# Minibinder design review: copper(I)-binding protein from Gracilimonas mengyeensis

Target sequence: MIVGLTIGYTFVACSQEEKLPDVMPTLSGPEEWVRPAVKAGTSAAYFNYINELTIADTLLGVESMMAGITQVHESFKDADGMMAMKHKENVRVPAGDTLRFTQGGLHIMLMQLNEDLTEGDSVEVQLQFRQAGTFTKRLPVTSGSQ

Starting binder sequence: QNPNEGPMDEQDVELAYGYLVLVLEQNPGLDDAEVERRFFELLAEARKKKKSYQQFLRAFRRYIEEKKQ

All structures and all effects of sequence changes were computed predictions, and none was measured.

## Binder helix 2 and the target loop

The first variant carried E36D in binder helix 2, where E36 had grazed target V38, G41 and T42. Its predicted affinity improved, and it became the parent sequence. D36 kept only a faint contact with target V38, so the contacts did not explain the gain.

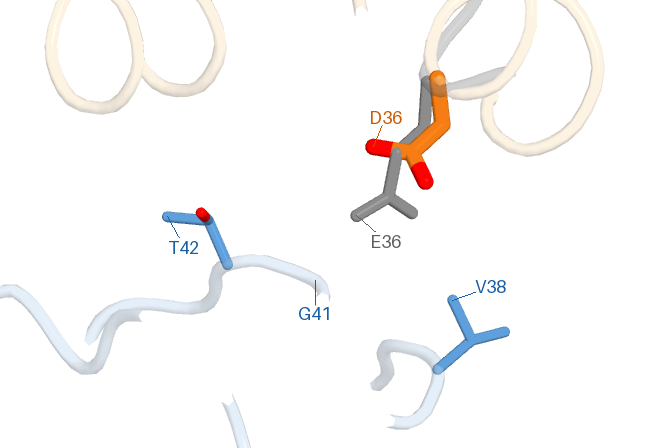
E36D beside target V38, G41 and T42, with the old side chain gray, the new one orange and target residues blue. Only one of the repeated predictions is pictured each time, with dashes for its possible hydrogen bonds; the description keeps to bonds found in a majority of the models.

## Binder helix 1 and the target strands

V21T replaced a helix 1 valine that rested against target M109. The model indicated severely impaired binding and could not place the binder reliably. Threonine is close to valine in size, so the likely cost was a hydroxyl group in a hydrophobic contact.

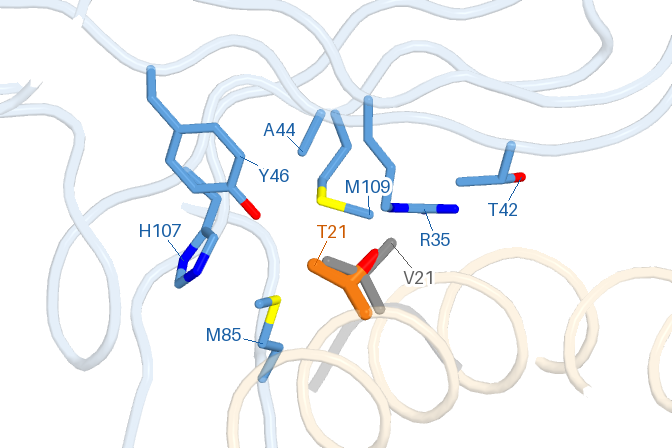
V21T among target residues including A44, M85 and M109.

V21F was combined with E25N. Binder V21 lay against target M109, while binder E25, a turn further along, hydrogen-bonded to target Y46, H107 and the G104 backbone and leaned on Q103. The predicted call was far worse, with no dependable binding geometry. Phenylalanine may have been too bulky, or asparagine too short to reach the glutamate's partners.

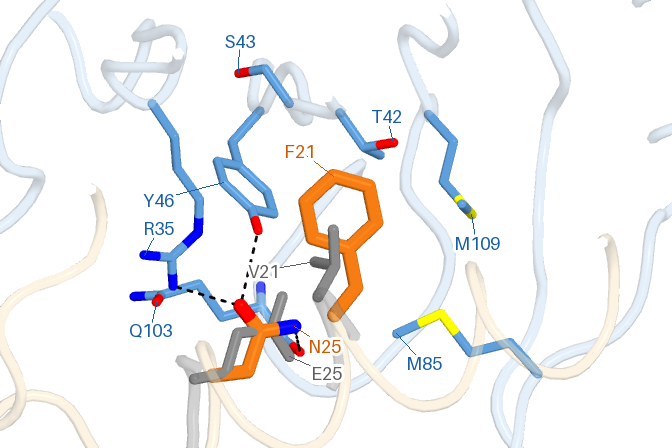
V21F and E25N near target Y46, M85, Q103 and M109.

E14F and L22D both altered helix 1. Binder E14 had hydrogen-bonded to target Q71 and touched I69 and M111, while binder L22 covered target M83, A84 and M85. This sequence was predicted to bind much more loosely. F14 met target I69 and M111 but lost Q71, and D22 lay against target M83 and M85, bonding to the A84 backbone. A charge among methionines was a plausible penalty, although the variant did not isolate it.

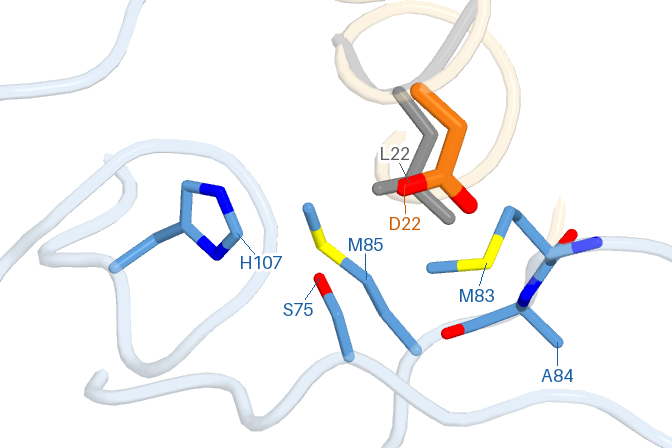
L22D beside target M83, A84 and M85.

L22M changed only the leucine lying on target M83, A84 and M85. For this variant, computed affinity declined steeply. Methionine reached the same residues, so the contacts offered no explanation; its longer, more flexible chain may have fitted less well than a branched one.

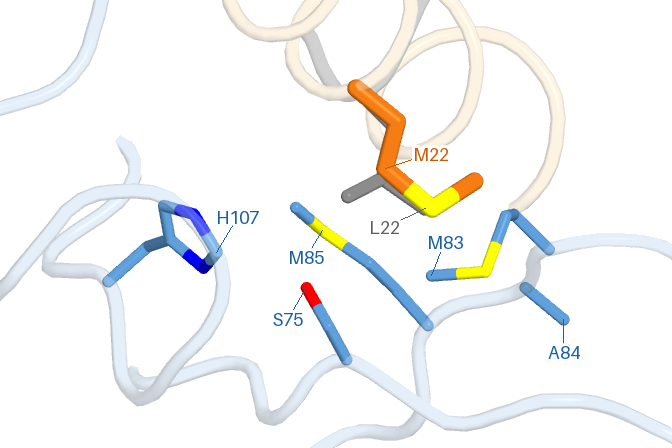
L22M with target S75, M83, A84, M85 and H107.

## Contacts across binder helices 1 and 2

L15Q replaced a helix 1 leucine resting on target K86, and D36E restored glutamate where aspartate had brushed target V38. Model output showed strongly impaired binding. Q15 only skimmed target F76, A84 and M85, while E36 hydrogen-bonded to the target backbone at V38 and T42. Binder V21 gained target M85, but binder E14 lost its packing against target Q71 and M111, as did binder Y17 against target T42. Both replacements may have contributed, since one undid the earlier gain and the other removed a contact from helix 1.

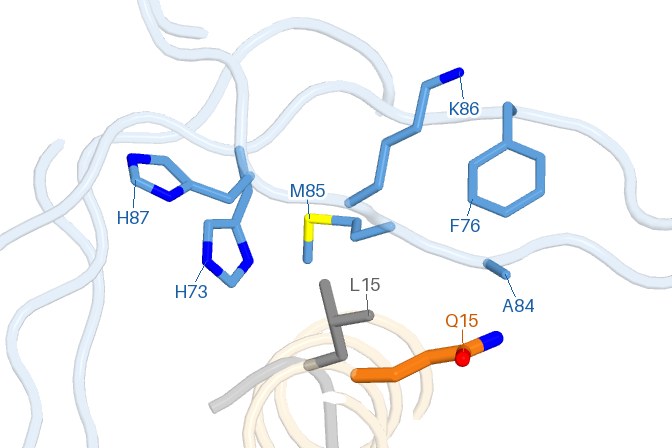
L15Q near target F76, A84, M85 and K86.

Y17Q and F40R replaced a helix 1 tyrosine lying on target T42 and M111 and a helix 2 phenylalanine lying on target G41. The predicted call was better, and both entered the parent sequence. Q17 kept the tyrosine's partners, R40 lightly touched target V38, A40 and G41, and binder D36 gained a hydrogen bond to the target T42 backbone. Helix 2 may have settled better against the loop, but neither replacement could be credited alone.

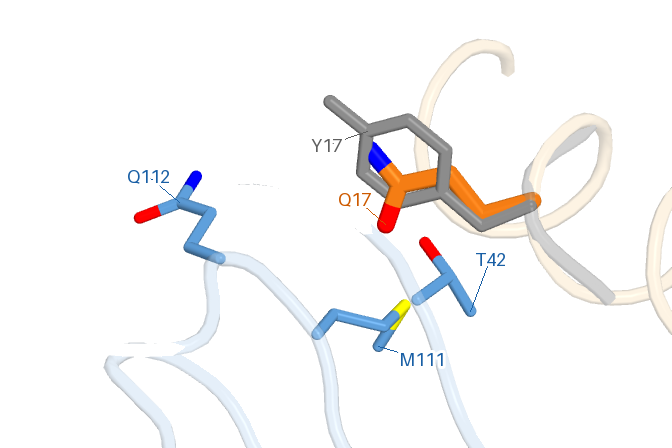
Y17Q beside target T42, M111 and Q112.

E14F was next paired with R40L. Binder E14 had bonded to target Q71 and touched M111, while binder R40 skimmed the target loop. The sequence was predicted to bind more tightly and became the parent sequence. F14 lay on target I69 and M111, and L40 on target A40 and G41. Binder V21, D32 and D36 gained packing against target M85, P36 and A37, respectively, while contacts with target S75, M82 and K86 lapsed.

Nonpolar side chains probably suited these nonpolar surfaces, though their separate contributions were unknown. The result also pointed to L22D as the likelier liability in the earlier pairing with E14F.

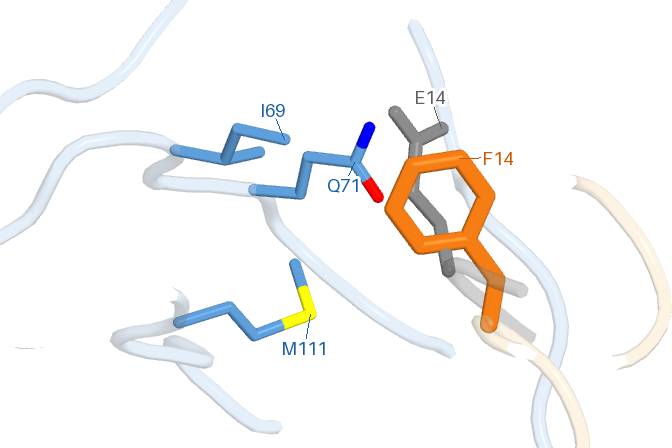
E14F beside target I69, Q71 and M111.

D36K and L40R added positive charge to helix 2. Binder D36 had nestled against target A37, V38 and G41, bonding to the V38 and T42 backbone, and binder L40 had covered target A40 and G41. Predicted affinity fell sharply. The binder adopted a different pose, with K36 lacking a stable partner and R40 forming salt bridges to target D78 and D80. Since an earlier parent sequence had accommodated R40, lysine was the stronger suspect: its charged amine cannot accept hydrogen bonds as aspartate can.

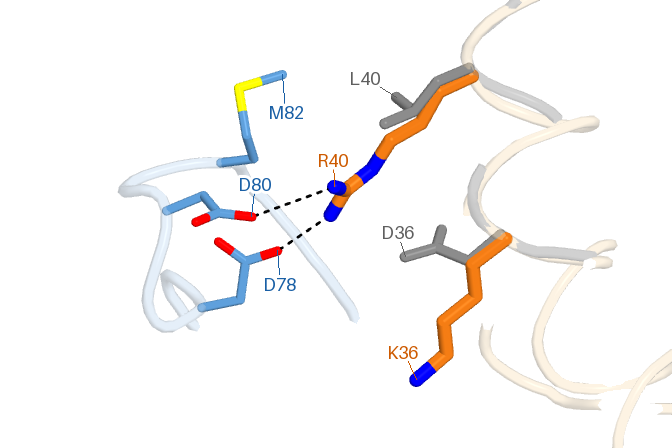
L40R and D36K with target D78, D80 and M82, the old binder laid onto the new pose.

## Around target Y46 and H107

Y19P and E25R replaced a helix 1 tyrosine that grazed target M83 and the glutamate bonded to target Y46, H107 and G104. The model reported greatly impaired binding and gave no trustworthy pose. Proline could have disrupted the helix, and arginine the hydrogen bonds.

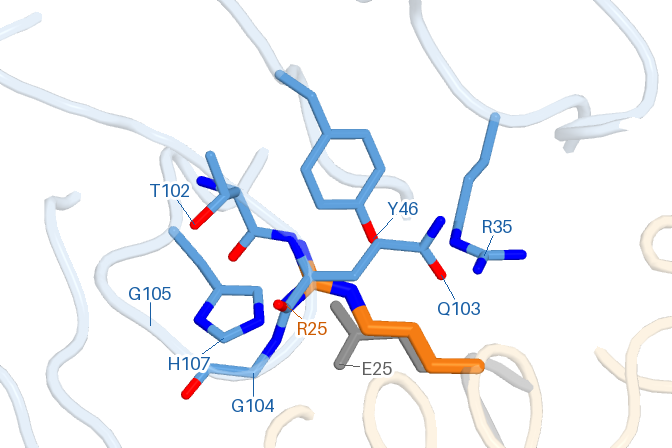
E25R near target Y46, Q103, G104 and H107, with the variant laid onto the earlier design's pose.

E25R was then made alone, removing the same partner of target Y46, H107 and G104. The computed call was again far worse, and the binder's placement remained uncertain. The loss therefore did not require proline. This polar site probably depended on the reach and hydrogen-bond acceptors of glutamate.

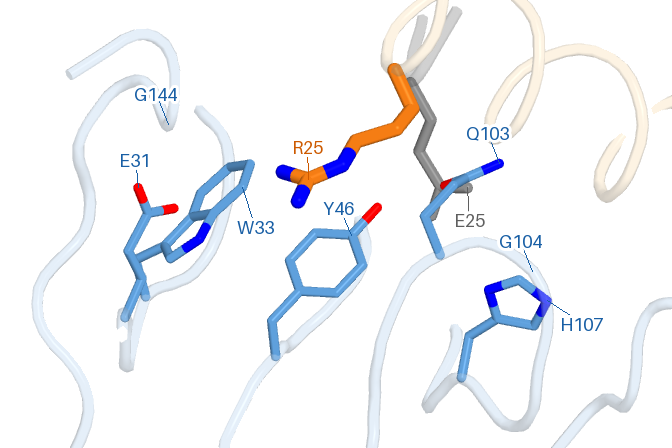
E25R among target residues including W33, Y46, Q103 and H107.

## Around target R35 and I69

F14Y and D32R changed the ring lying on target I69 and M111 and a helix 2 aspartate that formed a salt bridge with target R35 and touched P36. This sequence was expected to bind more loosely. The pose shifted, with Y14 adding target Q71 to its contacts and R32 bonding to the target backbone at P36 and T42. Binder Q11, L15 and Q17 gained contacts, while binder V21 and D36 lost some. R32 also sat close to target R35, making charge repulsion a likely, though unisolated, cause.

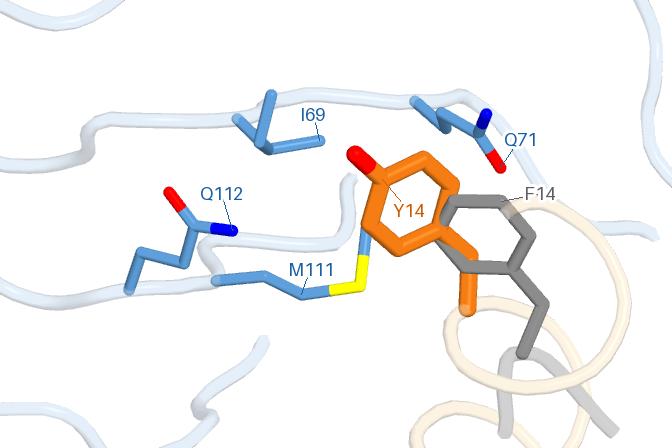
F14Y with target I69, Q71, M111 and Q112.

L24I altered a helix 1 leucine that only brushed target R35. For this variant, modelled affinity declined heavily. I24 pressed against target R35, whose salt bridge switched from binder D32 to D36. Binder D32 also lost target P36 and binder V21 lost target A44, although binder Q17 gained packing against target T42. Moving the side chain's branch point apparently disturbed the surrounding interface.

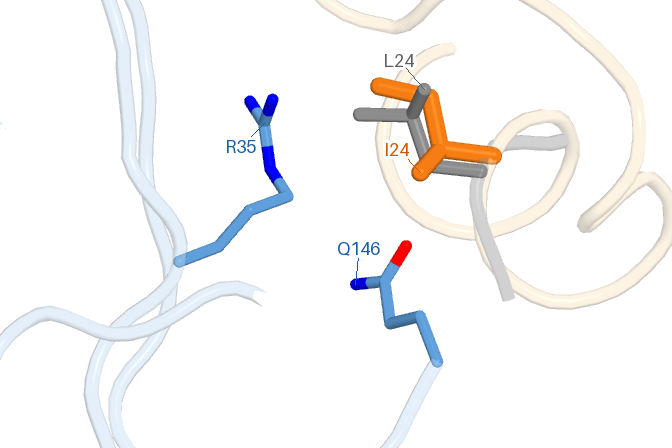
L24I beside target R35 and Q146.

F14E and Y53L replaced the phenylalanine on target I69 and M111 and a helix 3 tyrosine with no lasting target contact. Model output showed essentially unaltered binding, and the parent sequence was retained. E14 hydrogen-bonded to target Q71, while L53 stayed unengaged. The polar bond may have offset the lost packing.

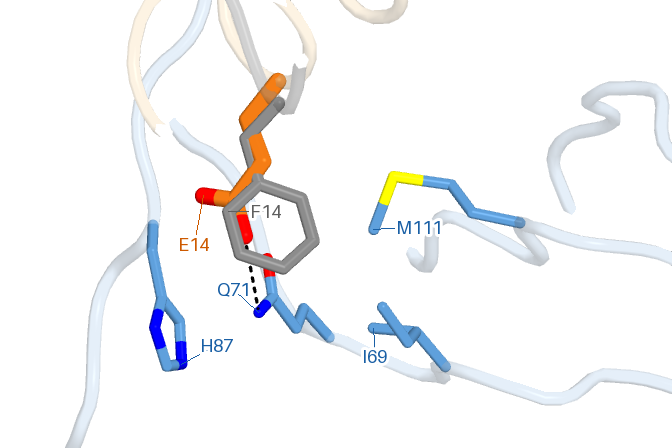
F14E with target I69, Q71, H87 and M111.

F14L and R61H changed that same phenylalanine and a helix 3 arginine that grazed target M82. The predicted call was no real difference, and neither was kept. L14 held target M111 but not I69, and H61 had no consistent partner, suggesting that the lost contacts mattered little.

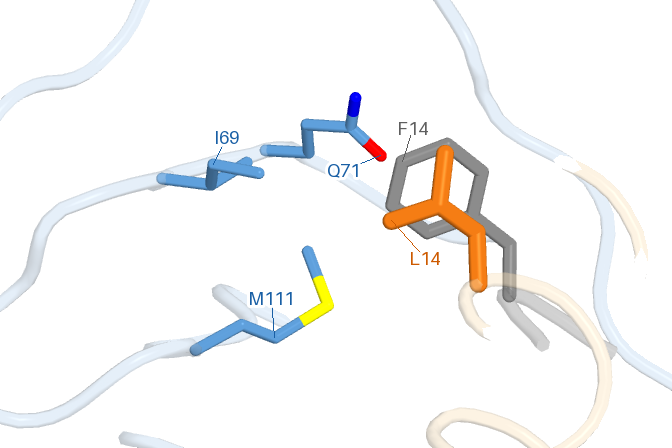
F14L beside target I69, Q71 and M111.

## Around target M83 and A37

F14M came with L22V, at binder positions that covered target I69 and M111 and target M83, A84 and M85, respectively. The sequence was predicted to bind about as tightly, and the parent sequence stayed. Both new side chains kept their predecessors' partners. At least in this pairing, a smaller branched residue seemed sufficient at position 22.

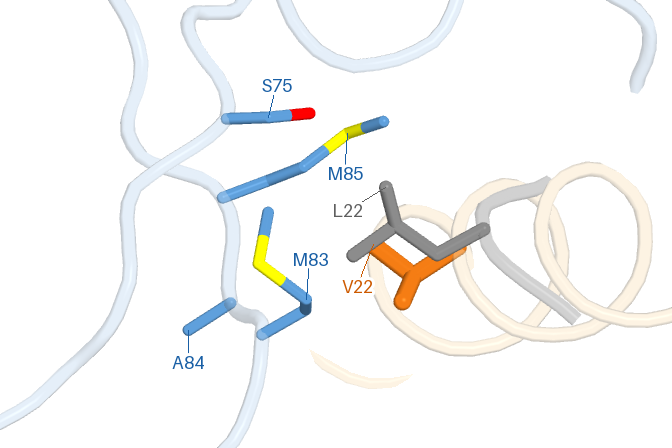
L22V with target S75, M83, A84 and M85.

Y19V and A33K replaced the tyrosine skimming target M83 and a helix 2 alanine resting on target A37. Predicted affinity held roughly steady, and the variant was not carried forward. V19 made no persistent contact. K33 lay along target P36, A37 and V38, forming a salt bridge with D116 and a hydrogen bond with T118. The cost of desolvating and ordering a lysine may have cancelled those additions.

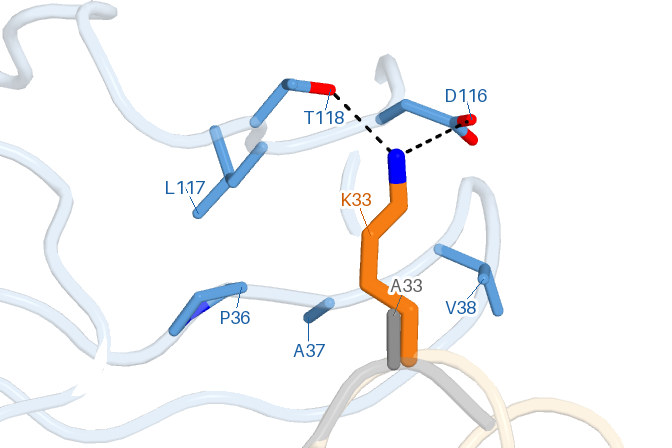
A33K near target P36, A37, V38, D116 and T118.

## The whole interface

The best design carried E14F, Y17Q, E36D and F40L relative to the start. It was predicted to bind far better than the starting binder, with a confidently modelled interface.

Final binder sequence: QNPNEGPMDEQDVFLAQGYLVLVLEQNPGLDDAEVDRRFLELLAEARKKKKSYQQFLRAFRRYIEEKKQ

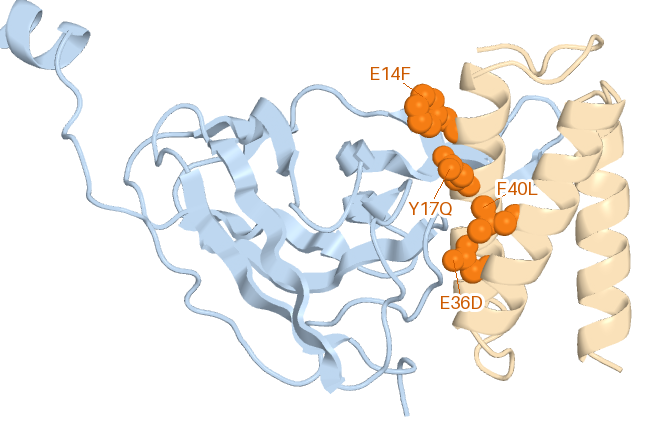
The final complex, with the target pale blue, the binder pale orange and side chains that differ from the start as orange spheres.

On binder helix 1, the predictions favored valine at 21 against target A44, M85 and M109, a branched hydrophobic residue at 22 against target M83 to M85, and glutamate at 25 for target Y46, G104 and H107. Binder position 14 was more permissive: phenylalanine covered target I69 and M111, but paired variants with glutamate, leucine or methionine fared similarly. Glutamine at 17 served against target T42 and M111.

On helix 2, they favored aspartate at 32 opposite target R35, aspartate at 36 along the target backbone at V38 and T42, and leucine at 40 over target A40 and G41. Binder positions 14, 17, 32 and 40 were changed only in pairs, so those preferences were less certain.

The predictions disfavored V21T, L22M, L24I and E25R individually, showing that even conservative replacements could be costly in this stretch of helix 1. Paired variants also cautioned against proline within that helix, bulk at 21, charge at 22, and positive charge at 32 or 36.